Client: A tyrosine flanked by arginine and lysine marks this site on bacterial peptide deformylase. The target is: MIMEIRKIGDPILKIKAKKVEKIDEKVKNLVRDMIETMKFSNGVGLAAPQVGESLRIIVVDYEENPIAFINPEILEMDGEVLDYEGCLSVPGVEVPIKRAERIIFKAQDLQGRTKRYKAKGLLARVIQHEVDHLEGILILDRAVEESTLAEEK

The starting minibinder is: QARTLRERLADRFYSHQRQGKPFTSNDYLVALLQGPDTEADEALADRVHEFFDENDDDALTEEELRALLAQ

Predicted starting complex, target first:
């Protein structure tokens, strides 16, 4: 099912999402619907608060491979890359944001198994972006000023 | 048609090799999470995970892949 994407101004985007305590059919159905919504909107990532669910669930699409992470937590960050990001919840806006080039994070899969993962580059950037949504952080909260961009180029 | 982790790793590796693309921890993550019922492959998953834990985003070589799959 395609879900409504909540936009900047909606209070749900500014609160800290709740931990998923049980991965049941409701959670699995939500993940399926989030993946459909992400693909329909031509997004490469989506967090549950963006579809009106204050839960710590993200989905990402890496090279046409949709992946879900439950209760994701970034454990380590390394490197720094400045690049532009947009957000489905802040339409028509792209802002420059510094993200770690490489991350180590843990998350549960849909079977509830917790594993530690490494990601880099674009995948790391998308995961960091979606985890920010779980903390109530939007891209406008992290944007680097244009004078800083000119100095770095 | 459900593929094993072994098959997913090999298929993704050789596809990347044909395109001149490196196989990195991102590709392992994709291969690992695209197969819901591969409990028989837990030992392989642990070996591949340990490899990337020890190597800071180094590209997997064909020799390394074959060693990992040979168990």
């Amino acid at each position: 099912m395609i879900m409504e994407i909540r936009k900047i101004g909606d209070p749900i985007l500014k609160i800290k999402a709740k931990k998923v305590e049980k991965i049941d059919e409701k959670v699995k159905n939500l993940v399926r619907d989030m993946i459909e919504t992400m693909k329909f909107s031509n997004g490469v990532g989506l967090a549950a608060p963006q579809v009106g669910e204050s839960l710590r669930i993200i989905v990402v699409d890496y090279e046409e491979n949709p992946i879900a992470f439950i209760n994701p937590e970034i454990l380590e960050m390394d490197g720094e890359v400045l690049d532009y990001e947009g957000c489905l919840s802040v339409p028509g806006v792209e802002v420059p944001i510094k993200r770690a080039e490489r991350i180590i994070f843990k998350a549960q899969d849909l079977q509830g198994r917790t594993k530690r993962y490494k990601a880099k580059g674009l995948l790391a950037r998308v995961i960091q972006h979606e985890v920010d949504h779980l903390e109530g952080i939007l891209i406008l909260d992290r944007a680097v000023e244009e004078s800083t961009l000119a100095e770095e180029k | 048609q459900a593929r094993t982790l072994r098959e997913r790793l090999a298929d993704r590796f050789y596809s990347h090799q044909r395109q001149g693309k490196p196989f990195t921890s991102n590709d392992y993550l994709v291969a690992l999470l695209q197969g819901p019922d591969t409990e028989a492959d837990e030992a392989l998953a642990d070996r591949v995970h340990e490899f990337f834990d020890e190597n800071d985003d180094d590209a997997l070589t064909e020799e390394e892949l074959r060693a990992l799959l040979a168990q």

Consultant: That is the target's Tyr117, on a strand facing the binder's second and third helices. All structures and binding outcomes here are computational estimates, and none has been measured.

Client: If we changed the binder's asparagine 26 to phenylalanine, histidine 49 to glutamate and aspartate 56 to methionine, would binding suffer?

Consultant: Yes, predicted binding suffers greatly. On helix 2, Phe26 reaches the target's hydrophobic patch but loses asparagine's hydrogen bonds to target Tyr62 and the Lys120 backbone. Binder Glu49 pairs with target Lys115, the methionine contributes little contact, and the binder shifts.

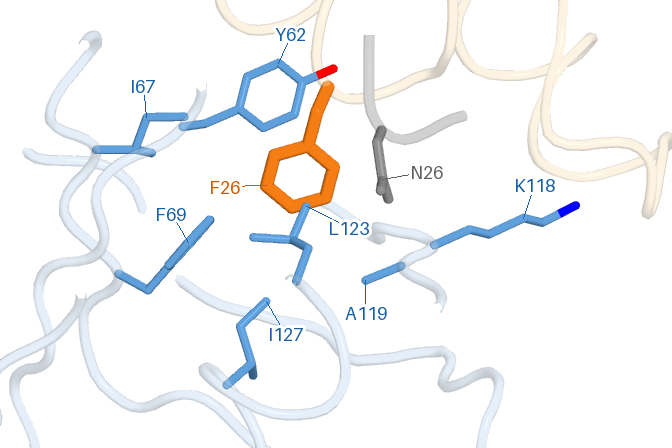
Asparagine 26 (gray) to phenylalanine (orange), with target Tyr62, Phe69 and Leu123 (blue). The close-ups each come from a single predicted structure, whose polar contacts are dashed; the text follows the consensus of the predictions, so the two can differ.

Client: Would arginine 12 to glutamate be a step backward?

Consultant: Yes, modelled binding worsens sharply. Helix 1 loses its salt bridge to target Glu63, which probably repels the new negative charge.

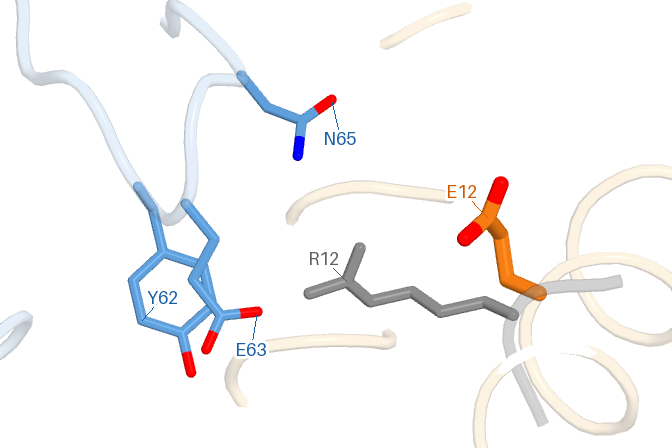
Arginine 12 to glutamate, with target Glu63 and Asn65.

Client: Should the mutant with lysine 21 to serine, asparagine 26 to alanine and phenylalanine 52 to isoleucine bind worse?

Consultant: Yes, far worse in prediction, with no reliable placement. The original residues engage target Glu63, Lys120 and Lys118, respectively, but the blame cannot be divided.

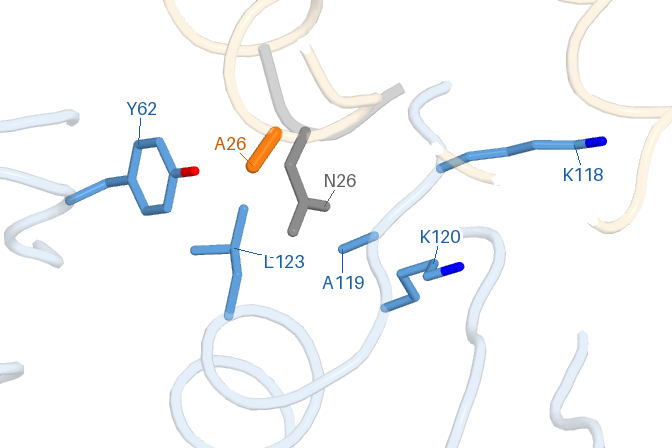
Asparagine 26 to alanine, with target Tyr62 and Lys120.

Client: Before I order aspartate 27 to isoleucine with valine 30 to alanine, do they hurt?

Consultant: Yes, expected binding suffers badly, and the docking becomes uncertain. Removing a negative charge near target Glu63 looks attractive, but trimming valine may sacrifice packing against target Tyr62 and Asn65.

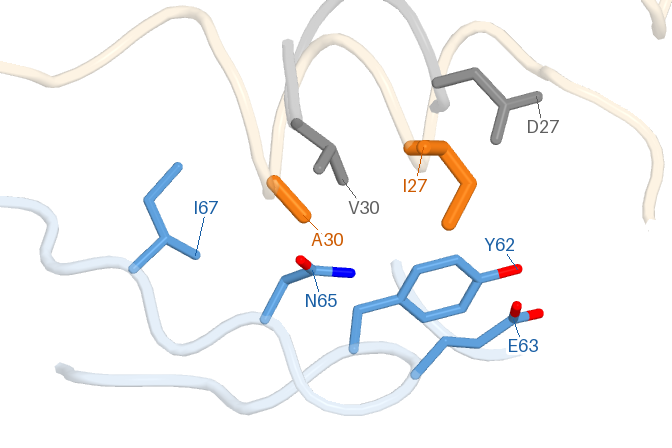
Valine 30 to alanine and aspartate 27 to isoleucine, with target Tyr62, Glu63 and Asn65.

Client: If we changed only valine 30 to histidine, would binding suffer?

Consultant: Yes, severely, by prediction. No dependable arrangement emerges; perhaps a larger, polar ring fits poorly where valine meets target Tyr62.

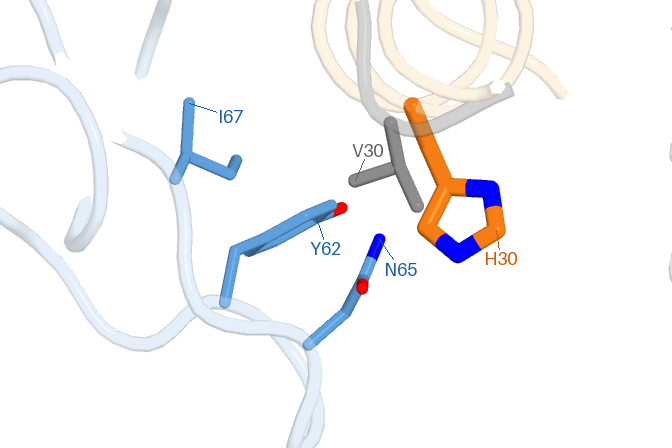
Valine 30 to histidine, with target Tyr62 and Asn65.

Client: Would lysine 21 to arginine, histidine 49 to alanine and aspartate 53 to glutamate set us back?

Consultant: No, predicted binding stands about still. Arginine keeps the salt bridge to target Glu63, and the longer glutamate keeps the one to target Arg116 while reaching Ile104. Alanine only grazes target Arg116, where histidine rests against it.

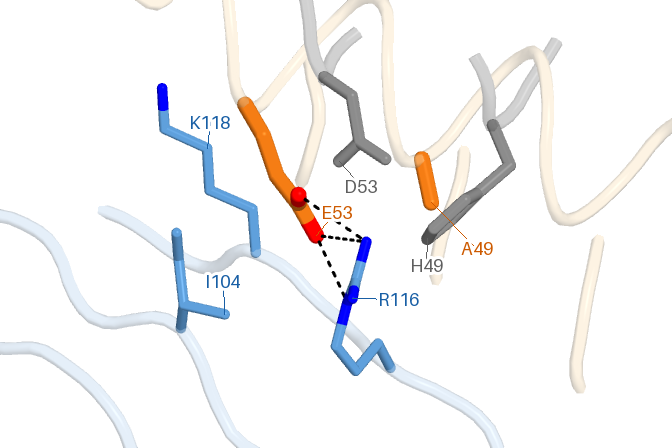
Aspartate 53 to glutamate and histidine 49 to alanine, with target Ile104 and Arg116.

Client: Should lysine 21 to arginine, leucine 33 to alanine and aspartate 53 to glutamate give a weaker binder?

Consultant: No, it is predicted to bind better, and becomes the working design. The charged edits make the same contacts as before. On helix 2, Ala33 touches target Ile67 and Tyr117 but no longer Phe69, while binder Arg12 switches from target Glu63 to Asn65. The advantage over the previous mutant could come from shrinking position 33 or retaining binder His49.

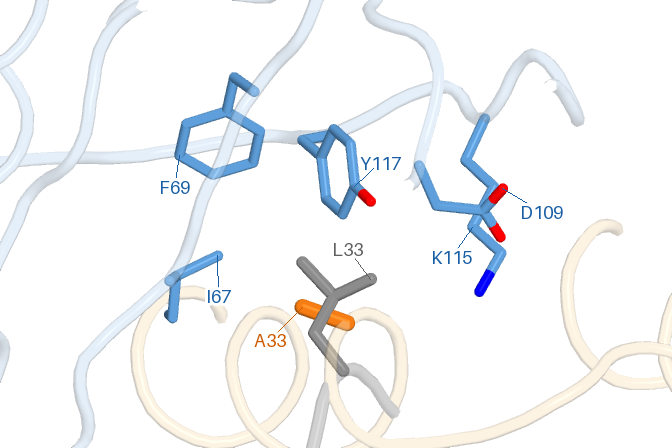
Leucine 33 to alanine, with target Ile67, Phe69 and Tyr117.

Client: Before I order valine 30 to isoleucine, alanine 33 to tyrosine and histidine 49 to tyrosine, do they hurt?

Consultant: Yes, computed binding falls steeply. Binder positions 30 and 49 keep their packing partners, though 49 loses a hydrogen bond to target Arg116. Binder Tyr33 trades target Tyr117 for Ala68. The combined bulk may spoil the fit.

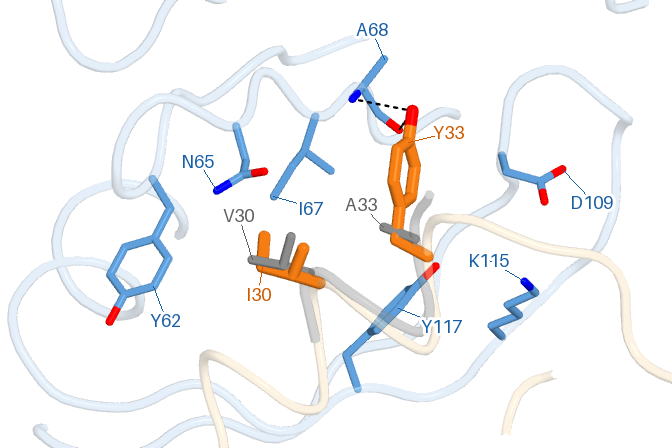
Alanine 33 to tyrosine and valine 30 to isoleucine, with target Tyr62, Ile67 and Ala68.

Client: If we changed alanine 33 to serine and aspartate 57 to tyrosine, would binding suffer?

Consultant: Yes, predicted binding declines. Serine loses target Tyr117, and its hydroxyl may be unwelcome beside the target's nonpolar Ile67. Binder loop position 57 has no lasting contact either way.

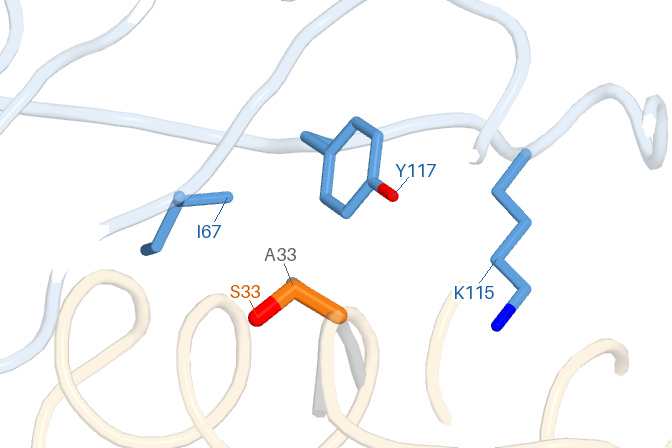
Alanine 33 to serine, with target Ile67 and Tyr117.

Client: Would asparagine 26 to methionine be a step backward?

Consultant: Yes, a large one in modelled binding. Methionine reaches target Phe69, Phe105 and Tyr117, but the hydrogen bond to the target's Lys120 backbone disappears and the binder shifts. As the phenylalanine and alanine mutants also suggest, asparagine may anchor helix 2.

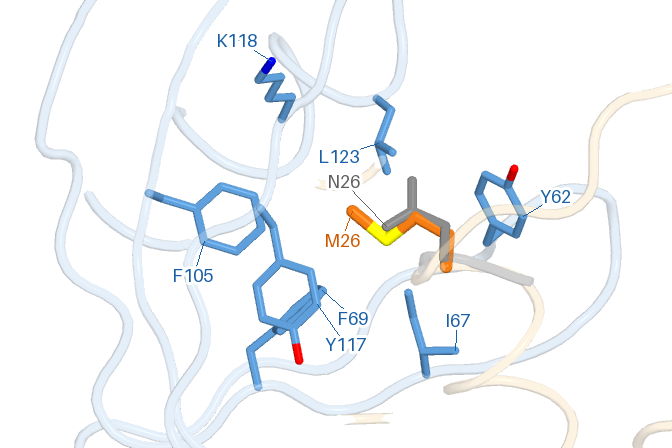
Asparagine 26 to methionine, with the old binder laid onto the new pose beside target Tyr62, Phe69 and Phe105.

Client: Should the glutamate 53 to phenylalanine mutant bind worse than the working design?

Consultant: No, about the same in prediction, so glutamate stays. The ring lies against target Ile104, Arg116, Tyr117 and Lys118, which may offset the lost salt bridge.

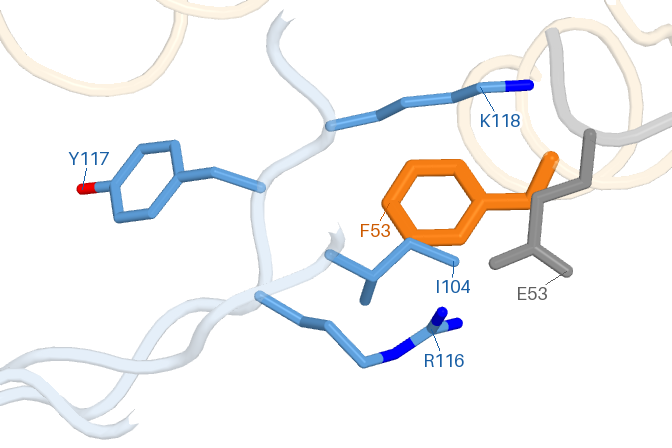
Glutamate 53 to phenylalanine, with target Ile104 and Arg116.

Client: Before histidine 49 to isoleucine goes on the order sheet, does it hurt?

Consultant: No, it helps predicted binding and joins the working design. This helix 3 position gives up its hydrogen bond to target Arg116 but now packs along Arg116, Tyr117 and Lys118. Arginine and lysine have long hydrocarbon stems, which probably suit isoleucine.

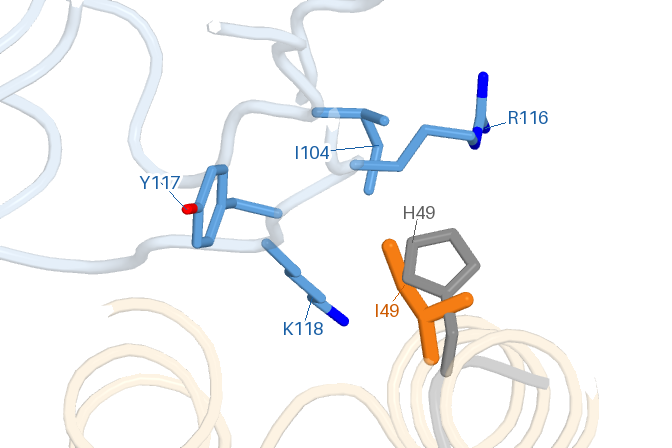
Histidine 49 to isoleucine, with target Arg116, Tyr117 and Lys118.

Client: If we changed threonine 24 to tyrosine and leucine 29 to glutamate, would binding suffer?

Consultant: Yes, expected binding drops heavily, with no trustworthy placement. Leucine sits among target Phe69, Phe105, Tyr117 and Leu123, where burying a charge is probably costly. Replacing the loop threonine beside target Lys120 may also contribute.

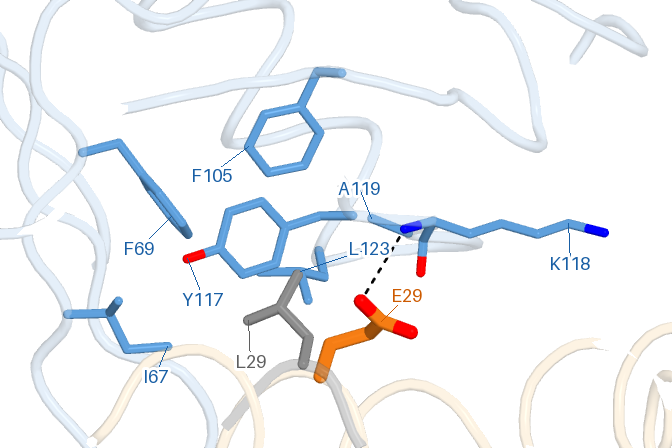
Leucine 29 to glutamate, with target Phe69, Phe105 and Tyr117.

Client: Would leucine 29 to alanine with alanine 59 to valine be a step backward?

Consultant: No, a predicted step forward, and both edits are kept. Binder Ala29 retains only target Tyr117, and loop position 59 has no stable contact before or after. Binder Asp58 takes over from Asp56 in pairing with target Lys118. The binder may settle better, but the contacts don't clearly explain the gain.

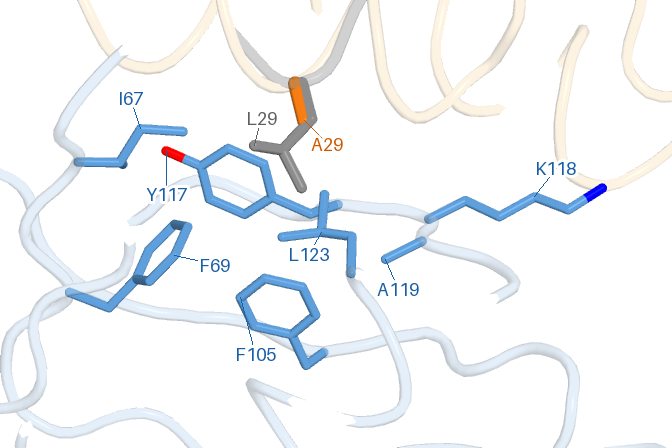
Leucine 29 to alanine, with target Phe69, Phe105 and Tyr117.

Client: Should the mutant with serine 25 to lysine and alanine 33 to valine bind worse?

Consultant: Yes, far worse by computation, and its position is unresolved. Lysine may be repelled by target Lys118, which serine touches, and branched valine may crowd target Ile67.

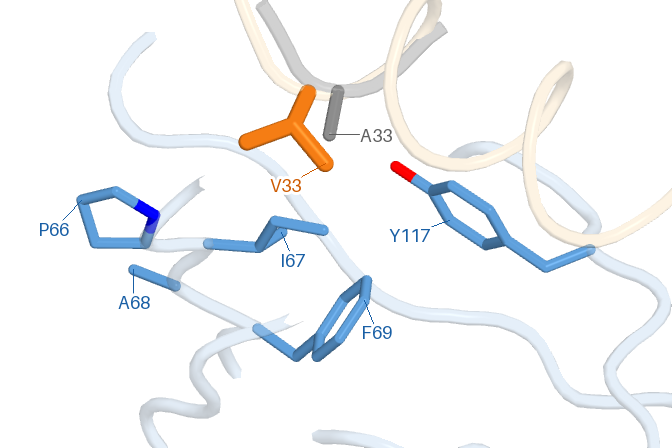
Alanine 33 to valine, with the mutant laid onto the earlier pose beside target Ile67 and Tyr117.

Client: Before I order alanine 33 to valine, glutamine 34 to serine and glycine 35 to alanine, do they hurt?

Consultant: Yes, predicted binding suffers greatly. Valine touches target Ile67 and Tyr117, binder position 34 stays marginal, and 35 keeps its backbone hydrogen bond to target Lys115. However, binder Asp37 loses its backbone bond to target Arg113, so the loop may miss glycine's flexibility.

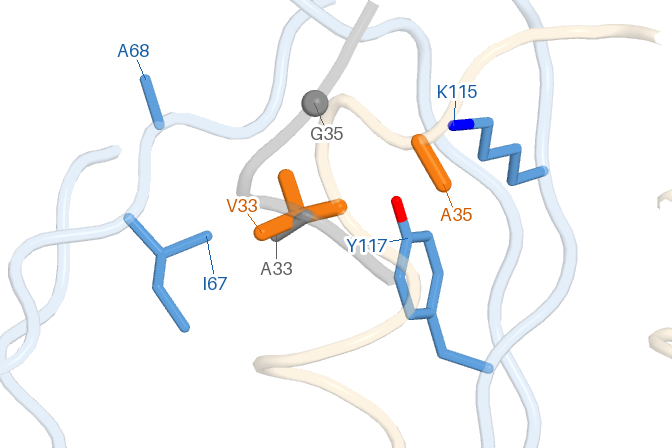
Alanine 33 to valine and glycine 35 to alanine, with target Ile67, Lys115 and Tyr117.

Client: If we changed serine 25 to phenylalanine, alanine 33 to glycine and aspartate 58 to tyrosine, would binding suffer?

Consultant: Yes, modelled binding is far weaker. Phenylalanine spreads along target Lys118 to Lys120, but tyrosine forfeits aspartate's salt bridges to both lysines. Glycine only brushes target Ile67 and Tyr117, and may loosen helix 2.

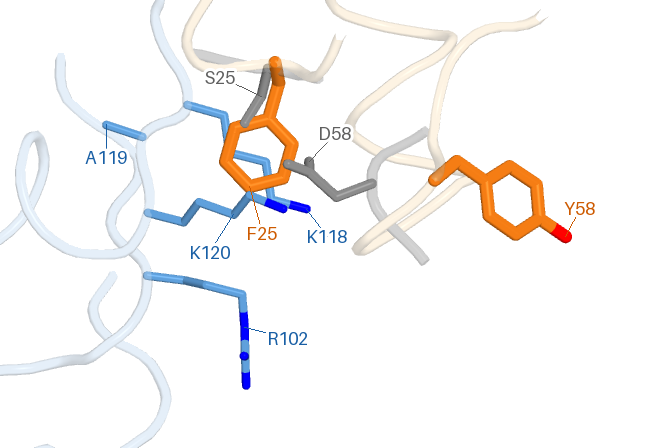
Serine 25 to phenylalanine and aspartate 58 to tyrosine, with target Lys118 and Lys120.

Client: Which design comes out best?

Consultant: The one carrying Arg21, Ala29, Ala33, Ile49, Glu53 and Val59, predicted to bind far better than the start: QARTLRERLADRFYSHQRQGRPFTSNDYAVALAQGPDTEADEALADRVIEFFEENDDDVLTEEELRALLAQ

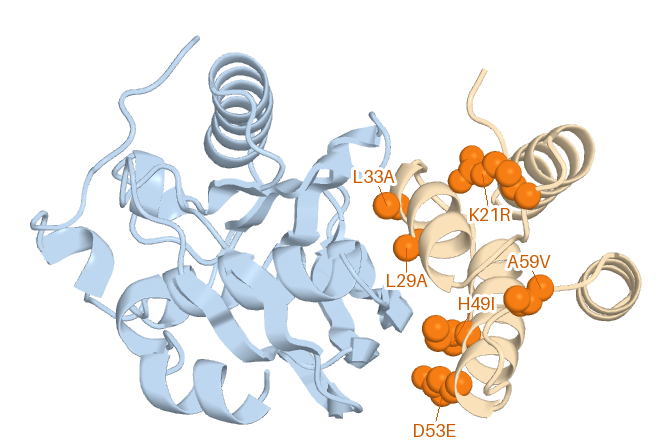
The final complex, with the target pale blue, the binder pale orange and changed side chains as orange spheres.

Client: So what does this target want from a binder?

Consultant: On helix 2, the predictions favor Asn26 bonding to the target's Lys120 backbone, Val30 against target Tyr62, and small alanines at 29 and 33 facing target Tyr117 and Ile67. On helix 3, they favor nonpolar Ile49 along the target's basic strand, with glutamate or phenylalanine at 53.

Around that core, the favored design pairs binder Arg21 with target Glu63, and binder Asp37, Glu42, Glu53 and Asp58 with the target's lysines and arginines. Binder Leu32, Gly35 and Phe52 add backbone hydrogen bonds.

The clearest things to avoid in the binder are glutamate at 12, methionine at 26 and histidine at 30. Combined edits also caution against bulk at 25, negative charge at 29, and replacing Ala33 or Asp58. More hydrophobic contact does not reliably improve predicted binding here.